Student: Here is the target, S-protein homolog 6 from Arabidopsis thaliana: LQHDGKVFPMKGPLTRVVIYNDNDYLLGVHCKSRDDDHGFHILQKGGLYGWMFYVNFMNSTLYFCGFSQEQVKKGVFDIYKAVRDSSRCRNCTWEAKEDGIYGYGEIPKKNPLFYKWLM

And here is the starting antibody Fv: VH: QVQLVQSGAEVKKPGASVKVSCKASGYTFTDYTINWMRQAPGQGLEWMGWIFIPINKPTYADKFQGRVTFTLDTSISTAYMELSRLRSDDTAVYYCARLITPVLLSEDEEDIWGQGTLVTVSS VL: DVVMTQSPLSLPVTLGQPASISCRSSQSLLDSDGYNLLHWYLQKPGQSPQLLIYLASYRASGVPDRFSGSGSGTDFTLKISRVEAEDVGVYYCMQNLHLPFTFGQGTKLEIK

The predicted pose of the binder on its target:
């Protein structure tokens, strides 16, 4: 049984995802899971958007986000995937830069660039 | 106990610089932001900017761009604000604060403010 | 910048009487999640500001229920149903939807 970020009866550790816009342009961000739609958000340079959730023990939590610049789509990417990220971060930080999306957490990667924008 | 403790009062001459420290305790410093505000005597609050600690990225209000610098020493859970080329109208109490993040939803809906640091600029 | 306009700027009130403070923003503070990113602070004499109301209408921890907030979009109100001596200070509205974050001018509440 797959669960998309809903908390089961025992309270587990809290996970946070934050997206930070380091570009000089307004960045559109629209994040969803199976059960949640966070709506469309516009981030100024230095702006951020985030949310918190409990990852279930089935390790099935998935949030994907669409990114845009002035209504032009820049890509849709998995911004939280429990099988990848639950061992990497509890405070999962994503930096949108000119060349793509960089991911950070408590267990850092040598190359933090996770996604390049669509060309 | 969650708190922010600031450095002591400073008296400066016009043209000098000041650096105010803000030490956090009781929470995970690197998960949050630190905002900087000031309040001139008898005046209201003014936001100077913030620093997004997880990636060490400052944002400055346009009024202060070029004169203010926010830095961190995460090994001692401390944020710094340095204001240069001081003028008499920079006389104010300077505050650091962990404010409710504008687009984050948090289980802990609590602001944390430092006690304030009076900076007096006089010739 | 979003301009936050409070009225009145000075509010003398008799103990036990109600008080009402208005805050108007130059841009909508309603985000796409349906929250108004408008917050109310009280700065008591000689103290740092303290959060009273967040997201227009939610009381912060420890804030008495005589404080209530209302409004949406650009018009917001803080109400105190019965003013007590401990309510003396300066009240600020603040928005944090649009960078740079901005405060209202403040409303000084005094006991007559």
């Amino acid at each position: 049984l797959q669960h998309d970020g809903k908390v089961f009866p025992m309270k587990g550790p809290l996970t946070r995802v934050v997206i930070y816009n380091d570009n000089d342009y307004l960045l559109g961000v629209h994040c969803k899971s199976r059960d949640d739609d966070h709506g469309f958000h516009i981030l100024q340079k230095g702006g951020l958007y985030g949310w918190m959730f409990y990852v279930n023990f089935m390790n099935s939590t998935l949030y994907f986000c669409g990114f845009s610049q002035e209504q032009v789509k820049k890509g849709v990417f998995d911004i939280y995937k429990a099988v990848r990220d639950s061992s990497r971060c509890r405070n999962c930080t994503w930096e949108a830069k000119e060349d793509g999306i960089y991911g950070y957490g408590e267990i850092p990667k040598k190359n933090p660039l996770f996604y390049k924008w669509l060309m | 106990q969650v708190q922010l403790v600031q450095s002591g009062a400073e008296v400066k001459k016009p043209g000098a610089s000041v650096k105010v420290s803000c030490k956090a305790s009781g929470y995970t410093f690197t998960d949050y932001t630190i905002n900087w505000m000031r309040q001139a005597p008898g005046q209201g609050l003014e936001w100077m900017g913030w620093i997004f600690i997880p990636i060490n990225k400052p944002t400055y209000a346009d009024k202060f761009q070029g004169r203010v610098t926010f830095t961190l020493d995460t090994s001692i859970s401390t944020a710094y604000m340095e204001l240069s080329r001081l003028r008499s109208d920079d006389t104010a109490v300077y505050y650091c604060a962990r404010l409710i993040t504008p687009v984050l939803l948090s289980e802990d809906e609590e602001d944390i403010w430092g006690q304030g640091t009076l900076v007096t600029v006089s010739s | 910048d979003v301009v936050m306009t409070q009225s009145p700027l000075s509010l003398p009130v008799t103990l036990g009487q109600p008080a009402s403070i208005s805050c108007r923003s130059s841009q909508s503070l309603l985000d796409s999640d349906g929250y108004n990113l408008l917050h109310w602070y009280l700065q008591k004499p000689g103290q740092s500001p303290q959060l009273l109301i967040y997201l227009a209408s939610y009381r912060a921890s420890g804030v008495p229920d005589r404080f209530s907030g209302s409004g949406s979009g650009t018009d917001f109100t803080l109400k105190i149903s019965r003013v007590e001596a401990e309510d003396v200070g300066v009240y600020y509205c603040m928005q944090n939807l649009h960078l740079p974050f901005t405060f209202g001018q403040g409303t000084k509440l005094e006991i007559k």

Where do they meet?

Tutor: Mostly on the target's strands. Heavy Phe52 lies against target Val18, Tyr20, Leu48 and Thr93, and heavy Lys57 forms salt bridges with target Asp22 and Glu95. The light chain reaches target Phe40, His41 and Gln44. All structures and outcomes here come from computation, not experiment.

Numbering is sequential along each chain. Antibody residues are always marked heavy or light; the others are the target's. Each trial is compared with the reference, the best design so far.

Student: What does heavy L105M + light S32T do?

Tutor: Heavy Leu105 grazes Met52, while light Ser32 hydrogen-bonds to His41 and the Phe40 backbone. The modelled interface deteriorates. Methionine still only grazes Met52, and threonine rests against Phe40 but loses the His41 bond. Either edit could be responsible.

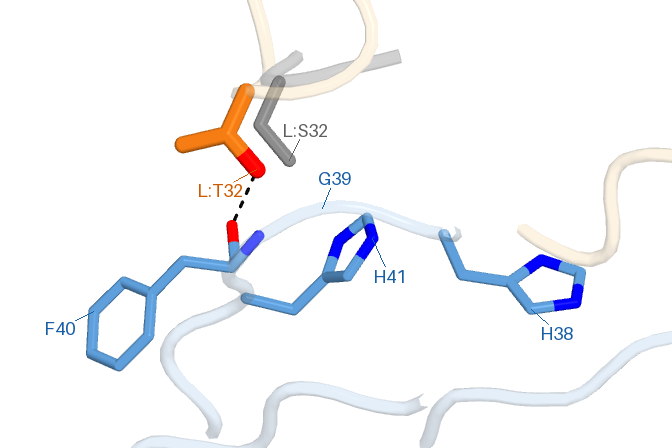
Light S32T near target Phe40 and His41, with the old side chain gray, the new one orange and target residues blue. Dashes in these pictures mark polar contacts in a single prediction; the text goes by what most predictions agree on, which may be fewer bonds.

Student: And light L99F?

Tutor: Light Leu99 lies against Gln44 and bonds to it through its backbone. The edit is predicted to be helpful and enters the reference. Phenylalanine loses that bond but covers Gly46 as well as Gln44. Glycine leaves backbone exposed, which probably suits a flat ring.

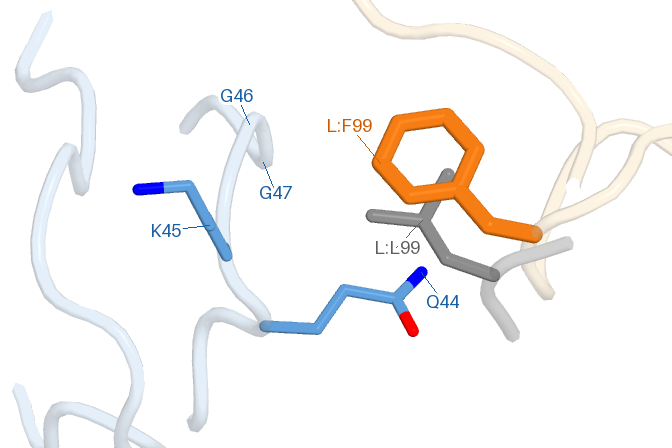
Light L99F beside target Gln44 through Gly47.

Student: What about heavy D31Y + F52Y?

Tutor: Heavy Asp31 bonds to Arg16 and Asn91 but sits near the like-charged Glu106. Heavy Phe52 touches Tyr20, Leu48 and Thr93. The pair is predicted to be harmless, and the reference stays. Heavy Tyr31 lies against Arg16 and Asn91 and bonds to Glu106, while heavy Tyr52 adds Val18 contact and a Thr93 bond. Opposing effects may cancel.

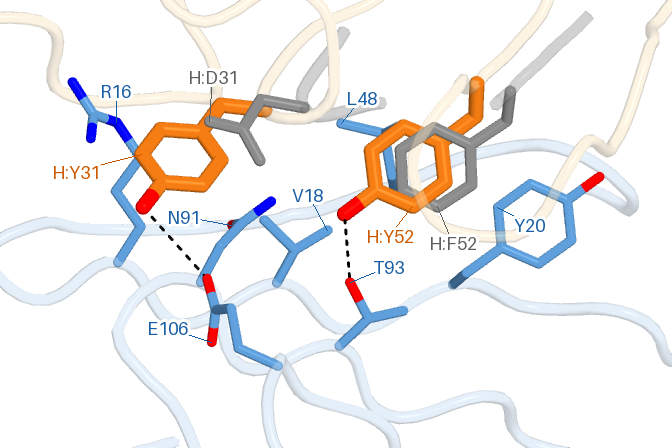
Heavy D31Y + F52Y with target Arg16, Tyr20, Asn91, Thr93 and Glu106.

Student: Then heavy F52Y alone?

Tutor: The old ring again touches Tyr20, Leu48 and Thr93. This variant is inferior by the score, despite reaching Val18 and bonding to Thr93. Burying a hydroxyl may cost more than the bond repays. The comparison suggests that heavy D31Y compensates in the previous trial.

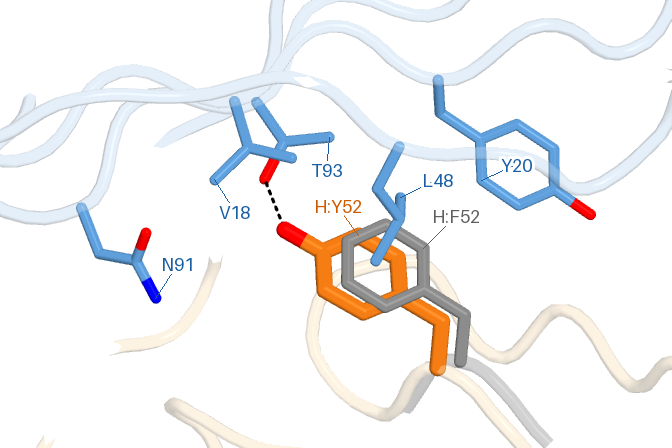
Heavy F52Y among target Val18, Tyr20, Leu48 and Thr93.

Student: How does heavy P102M + V103L fare?

Tutor: In CDR-H3, heavy Pro102 touches His3, and heavy Val103 lies across Leu48, Tyr49 and Gly50. The pair is predicted to be severely damaging. No reliable pose emerges, so contacts cannot explain it. Losing proline's rigidity while adding bulk may disturb the loop.

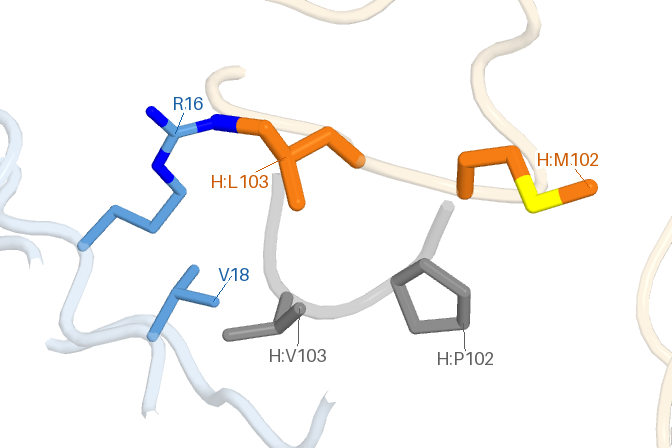
Heavy P102M + V103L near target Arg16 and Val18, with the old binder overlaid on the new pose.

Student: And heavy V103K + E107D?

Tutor: Heavy Val103 covers Leu48 through Gly50, while heavy Glu107 has no consistent partner. The modelled interface deteriorates sharply, and the placement is again uncertain. A charge may suit that largely nonpolar patch poorly, though neither edit is isolated.

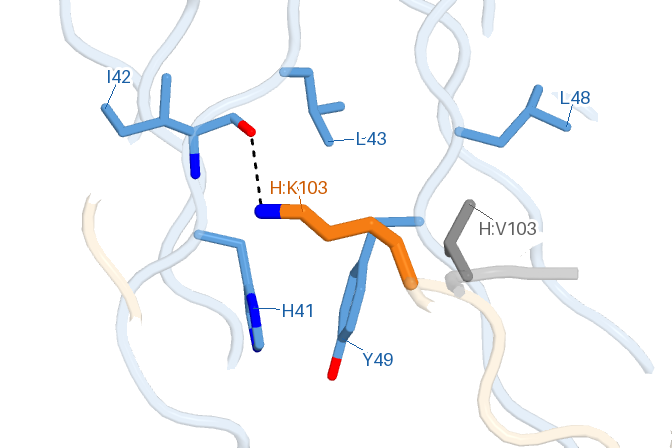
Heavy V103K near target His41, Leu48 and Tyr49, with the old binder overlaid on the new pose.

Student: What happens with light S32H + D33N?

Tutor: Both old residues hydrogen-bond to His41. The edits are predicted to be tolerated, without displacing the reference. Histidine leans on Phe40 and Ile42, while asparagine touches Gly39 and bonds to His41 and the Phe40 backbone. Heavy Val103 leaves Leu48 and Gly50, perhaps offsetting those gains.

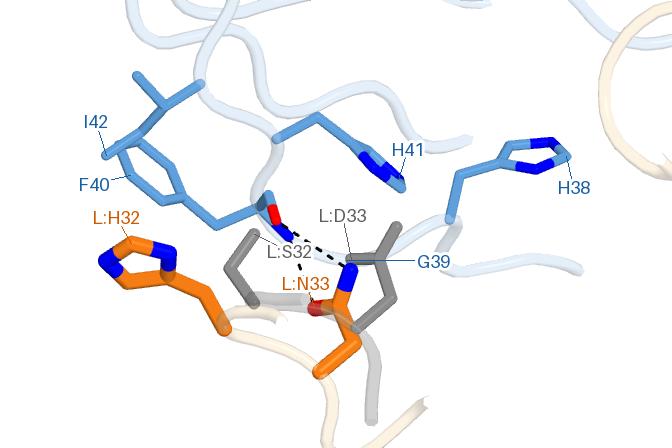
Light S32H + D33N beside target His38 through Ile42, with the old binder overlaid on the new pose.

Student: What about heavy D31Y + P102K?

Tutor: Heavy Asp31 bonds to Arg16 and Asn91 near Glu106, and heavy Pro102 touches His3. The modelled interface improves, so both edits join the reference. The pose shifts, with tyrosine resting on Asn91 and bonding to Glu106, while lysine only brushes His41 and Tyr49. Relieving charge repulsion is a plausible reason, although the lysine may contribute.

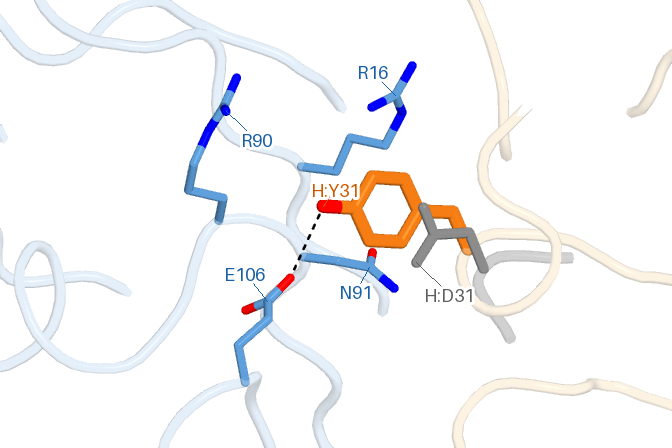
Heavy D31Y with target Arg16, Arg90, Asn91 and Glu106.

Student: And heavy S106D + light H98F?

Tutor: Heavy Ser106 skims Met52, and light His98 skims Gln44. The result is about level by the score, so neither is kept. Aspartate contacts Met52 and forms a salt bridge with Arg16, while phenylalanine stays peripheral. The bridge may only repay the cost of shedding water.

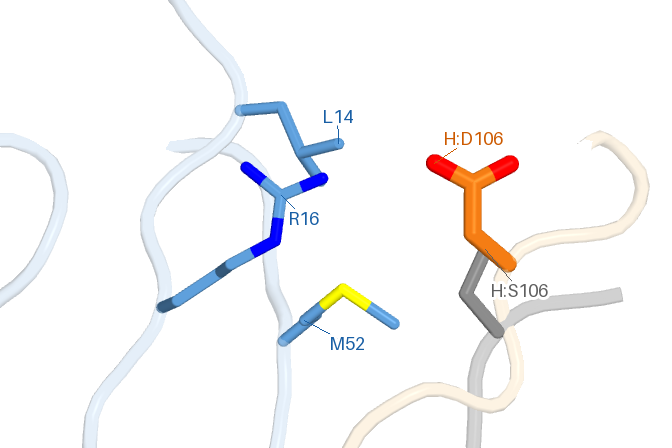
Heavy S106D with target Leu14, Arg16 and Met52.

Student: How about heavy F52Y + light H98F?

Tutor: Heavy Phe52 sits on Val18, Tyr20, Leu48 and Thr93, and light His98 hardly reaches Gln44. The pair is predicted to be harmless, leaving the reference unchanged. Light Phe98 adds little contact. Tyrosine bonds to Thr93 as heavy Pro54 leaves it, possibly an even trade.

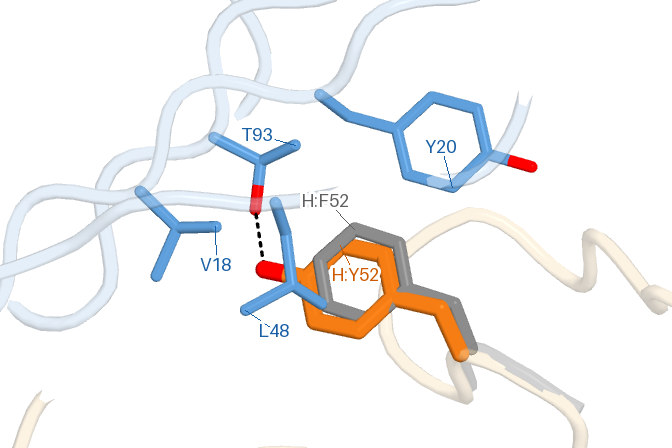
Heavy F52Y against target Val18, Tyr20, Leu48 and Thr93.

Student: And heavy F52Y + S106D?

Tutor: Heavy Phe52 occupies that same patch, and heavy Ser106 grazes Met52. This combination is predicted to be harmful. Both the Thr93 bond and the Arg16 bridge form. Heavy Pro54 and heavy Val103 lose contacts, but they do so in the previous trial too, so the contacts leave the decline unexplained.

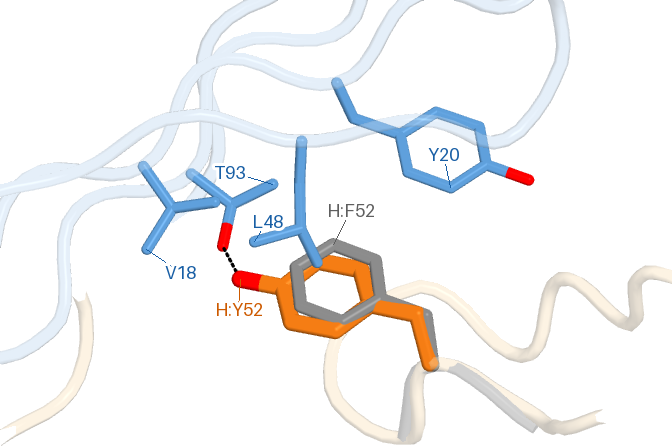
Heavy F52Y with target Val18, Tyr20, Leu48 and Thr93.

Student: What does heavy Y31S + light F99S do?

Tutor: Heavy Tyr31 engages Asn91 and Glu106, while light Phe99 covers Gln44 and Gly46. The variant is far inferior by the score. In a shifted pose, heavy Ser31 bonds to Arg16 and Asn91, but light Ser99 scarcely reaches Gln44. Small polar groups probably cannot replace the surface that the two rings cover.

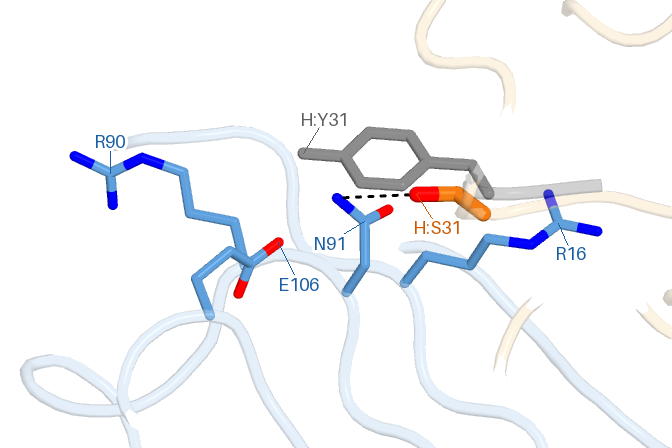
Heavy Y31S near target Arg16, Asn91 and Glu106.

Student: And heavy L105H?

Tutor: Heavy Leu105 only brushes Met52. The edit is predicted to be tolerated but is not kept. Histidine makes the same glancing contact, which suggests a position at the rim.

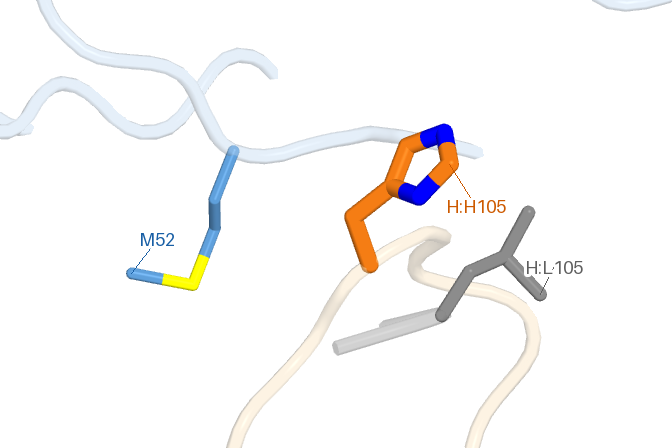
Heavy L105H beside target Met52, with the old binder overlaid on the new pose.

Student: What about heavy V103F?

Tutor: Heavy Val103 now lies on Leu48 and Tyr49. The modelled interface holds about steady, and valine stays. Phenylalanine touches Leu48 and Gly50, so a larger nonpolar group apparently fits without adding anything.

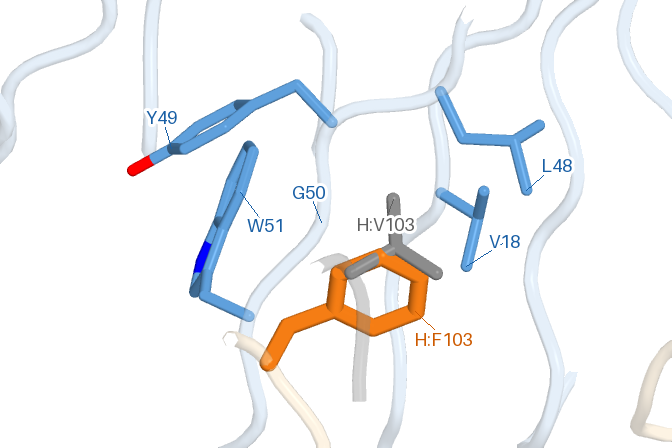
Heavy V103F near target Leu48, Tyr49 and Gly50.

Student: How does heavy F52Y + V103I fare?

Tutor: Heavy Phe52 touches Val18, Tyr20, Leu48 and Thr93, and heavy Val103 touches Leu48 and Tyr49. The pair is predicted to be damaging. Tyrosine bonds to Thr93 but loses Tyr20, while isoleucine moves to Val18 and Gly50, its backbone bonding to Arg16. Disturbed packing around Tyr20 and Leu48 may be the cost.

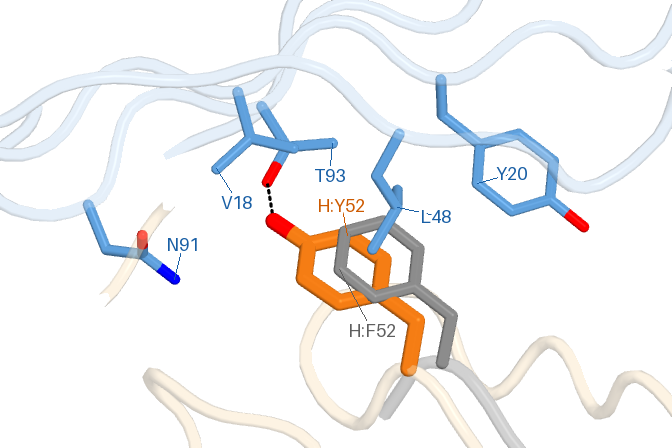
Heavy F52Y near target Val18, Tyr20, Leu48, Asn91 and Thr93.

Student: And heavy F52Y + light S32G?

Tutor: Heavy Phe52 has those same partners, and light Ser32 bonds to the Phe40 backbone. The pair is predicted to be slightly advantageous and becomes the reference. Tyrosine keeps the packing and bonds to Thr93. Glycine only skims Gly39 and Phe40, but light Asp31 gains a bond to His41, and the light Phe99 backbone gains one to Gln44. Glycine may let its loop settle, though it is never tested alone.

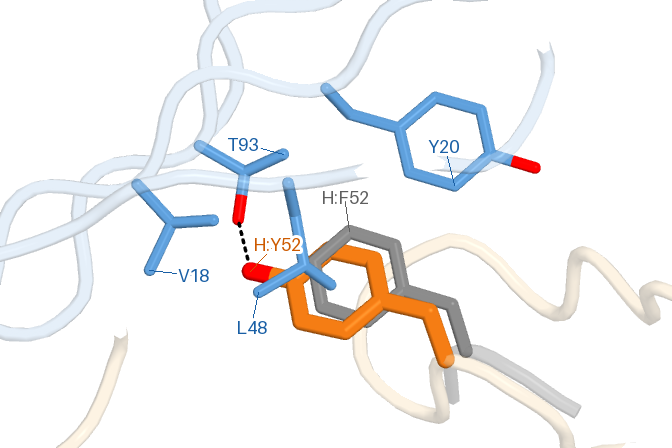
Heavy F52Y beside target Val18, Tyr20, Leu48 and Thr93.

Student: Which design is best overall?

Tutor: That one, carrying heavy D31Y + F52Y + P102K and light S32G + L99F. It is far superior to the start by the score, with a confidently modelled interface. Its sequence is: VH: QVQLVQSGAEVKKPGASVKVSCKASGYTFTYYTINWMRQAPGQGLEWMGWIYIPINKPTYADKFQGRVTFTLDTSISTAYMELSRLRSDDTAVYYCARLITKVLLSEDEEDIWGQGTLVTVSS VL: DVVMTQSPLSLPVTLGQPASISCRSSQSLLDGDGYNLLHWYLQKPGQSPQLLIYLASYRASGVPDRFSGSGSGTDFTLKISRVEAEDVGVYYCMQNLHFPFTFGQGTKLEIK

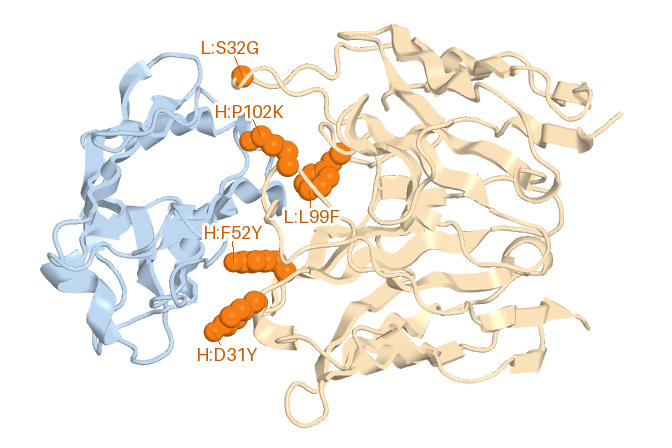
The whole final complex, with the target pale blue, the binder pale orange and side chains that differ from the start as orange spheres.

Student: So what does this target want from a binder?

Tutor: The predictions favor a largely nonpolar core over Val18, Tyr20, Leu48 and Tyr49, supplied by heavy Trp50, an aromatic ring at heavy 52, heavy Ile55, and valine or phenylalanine at heavy 103. Beside it, heavy Lys57 pairs with Asp22 and Glu95, although heavy positions 50, 55 and 57 are never varied. At the edges, they favor light Phe99 over Gln44, Gly46 and Gly47, tyrosine rather than an acid at heavy 31 near Glu106, and a light-chain hydrogen-bond partner for His41.

They argue against shrinking both edge rings to serine, and against heavy P102M + V103L or heavy V103K + E107D. An extra polar contact is no guarantee of stronger predicted binding: the Arg16 salt bridge brings no evident gain, and tyrosine at heavy 52 fares differently depending on the edits that accompany it.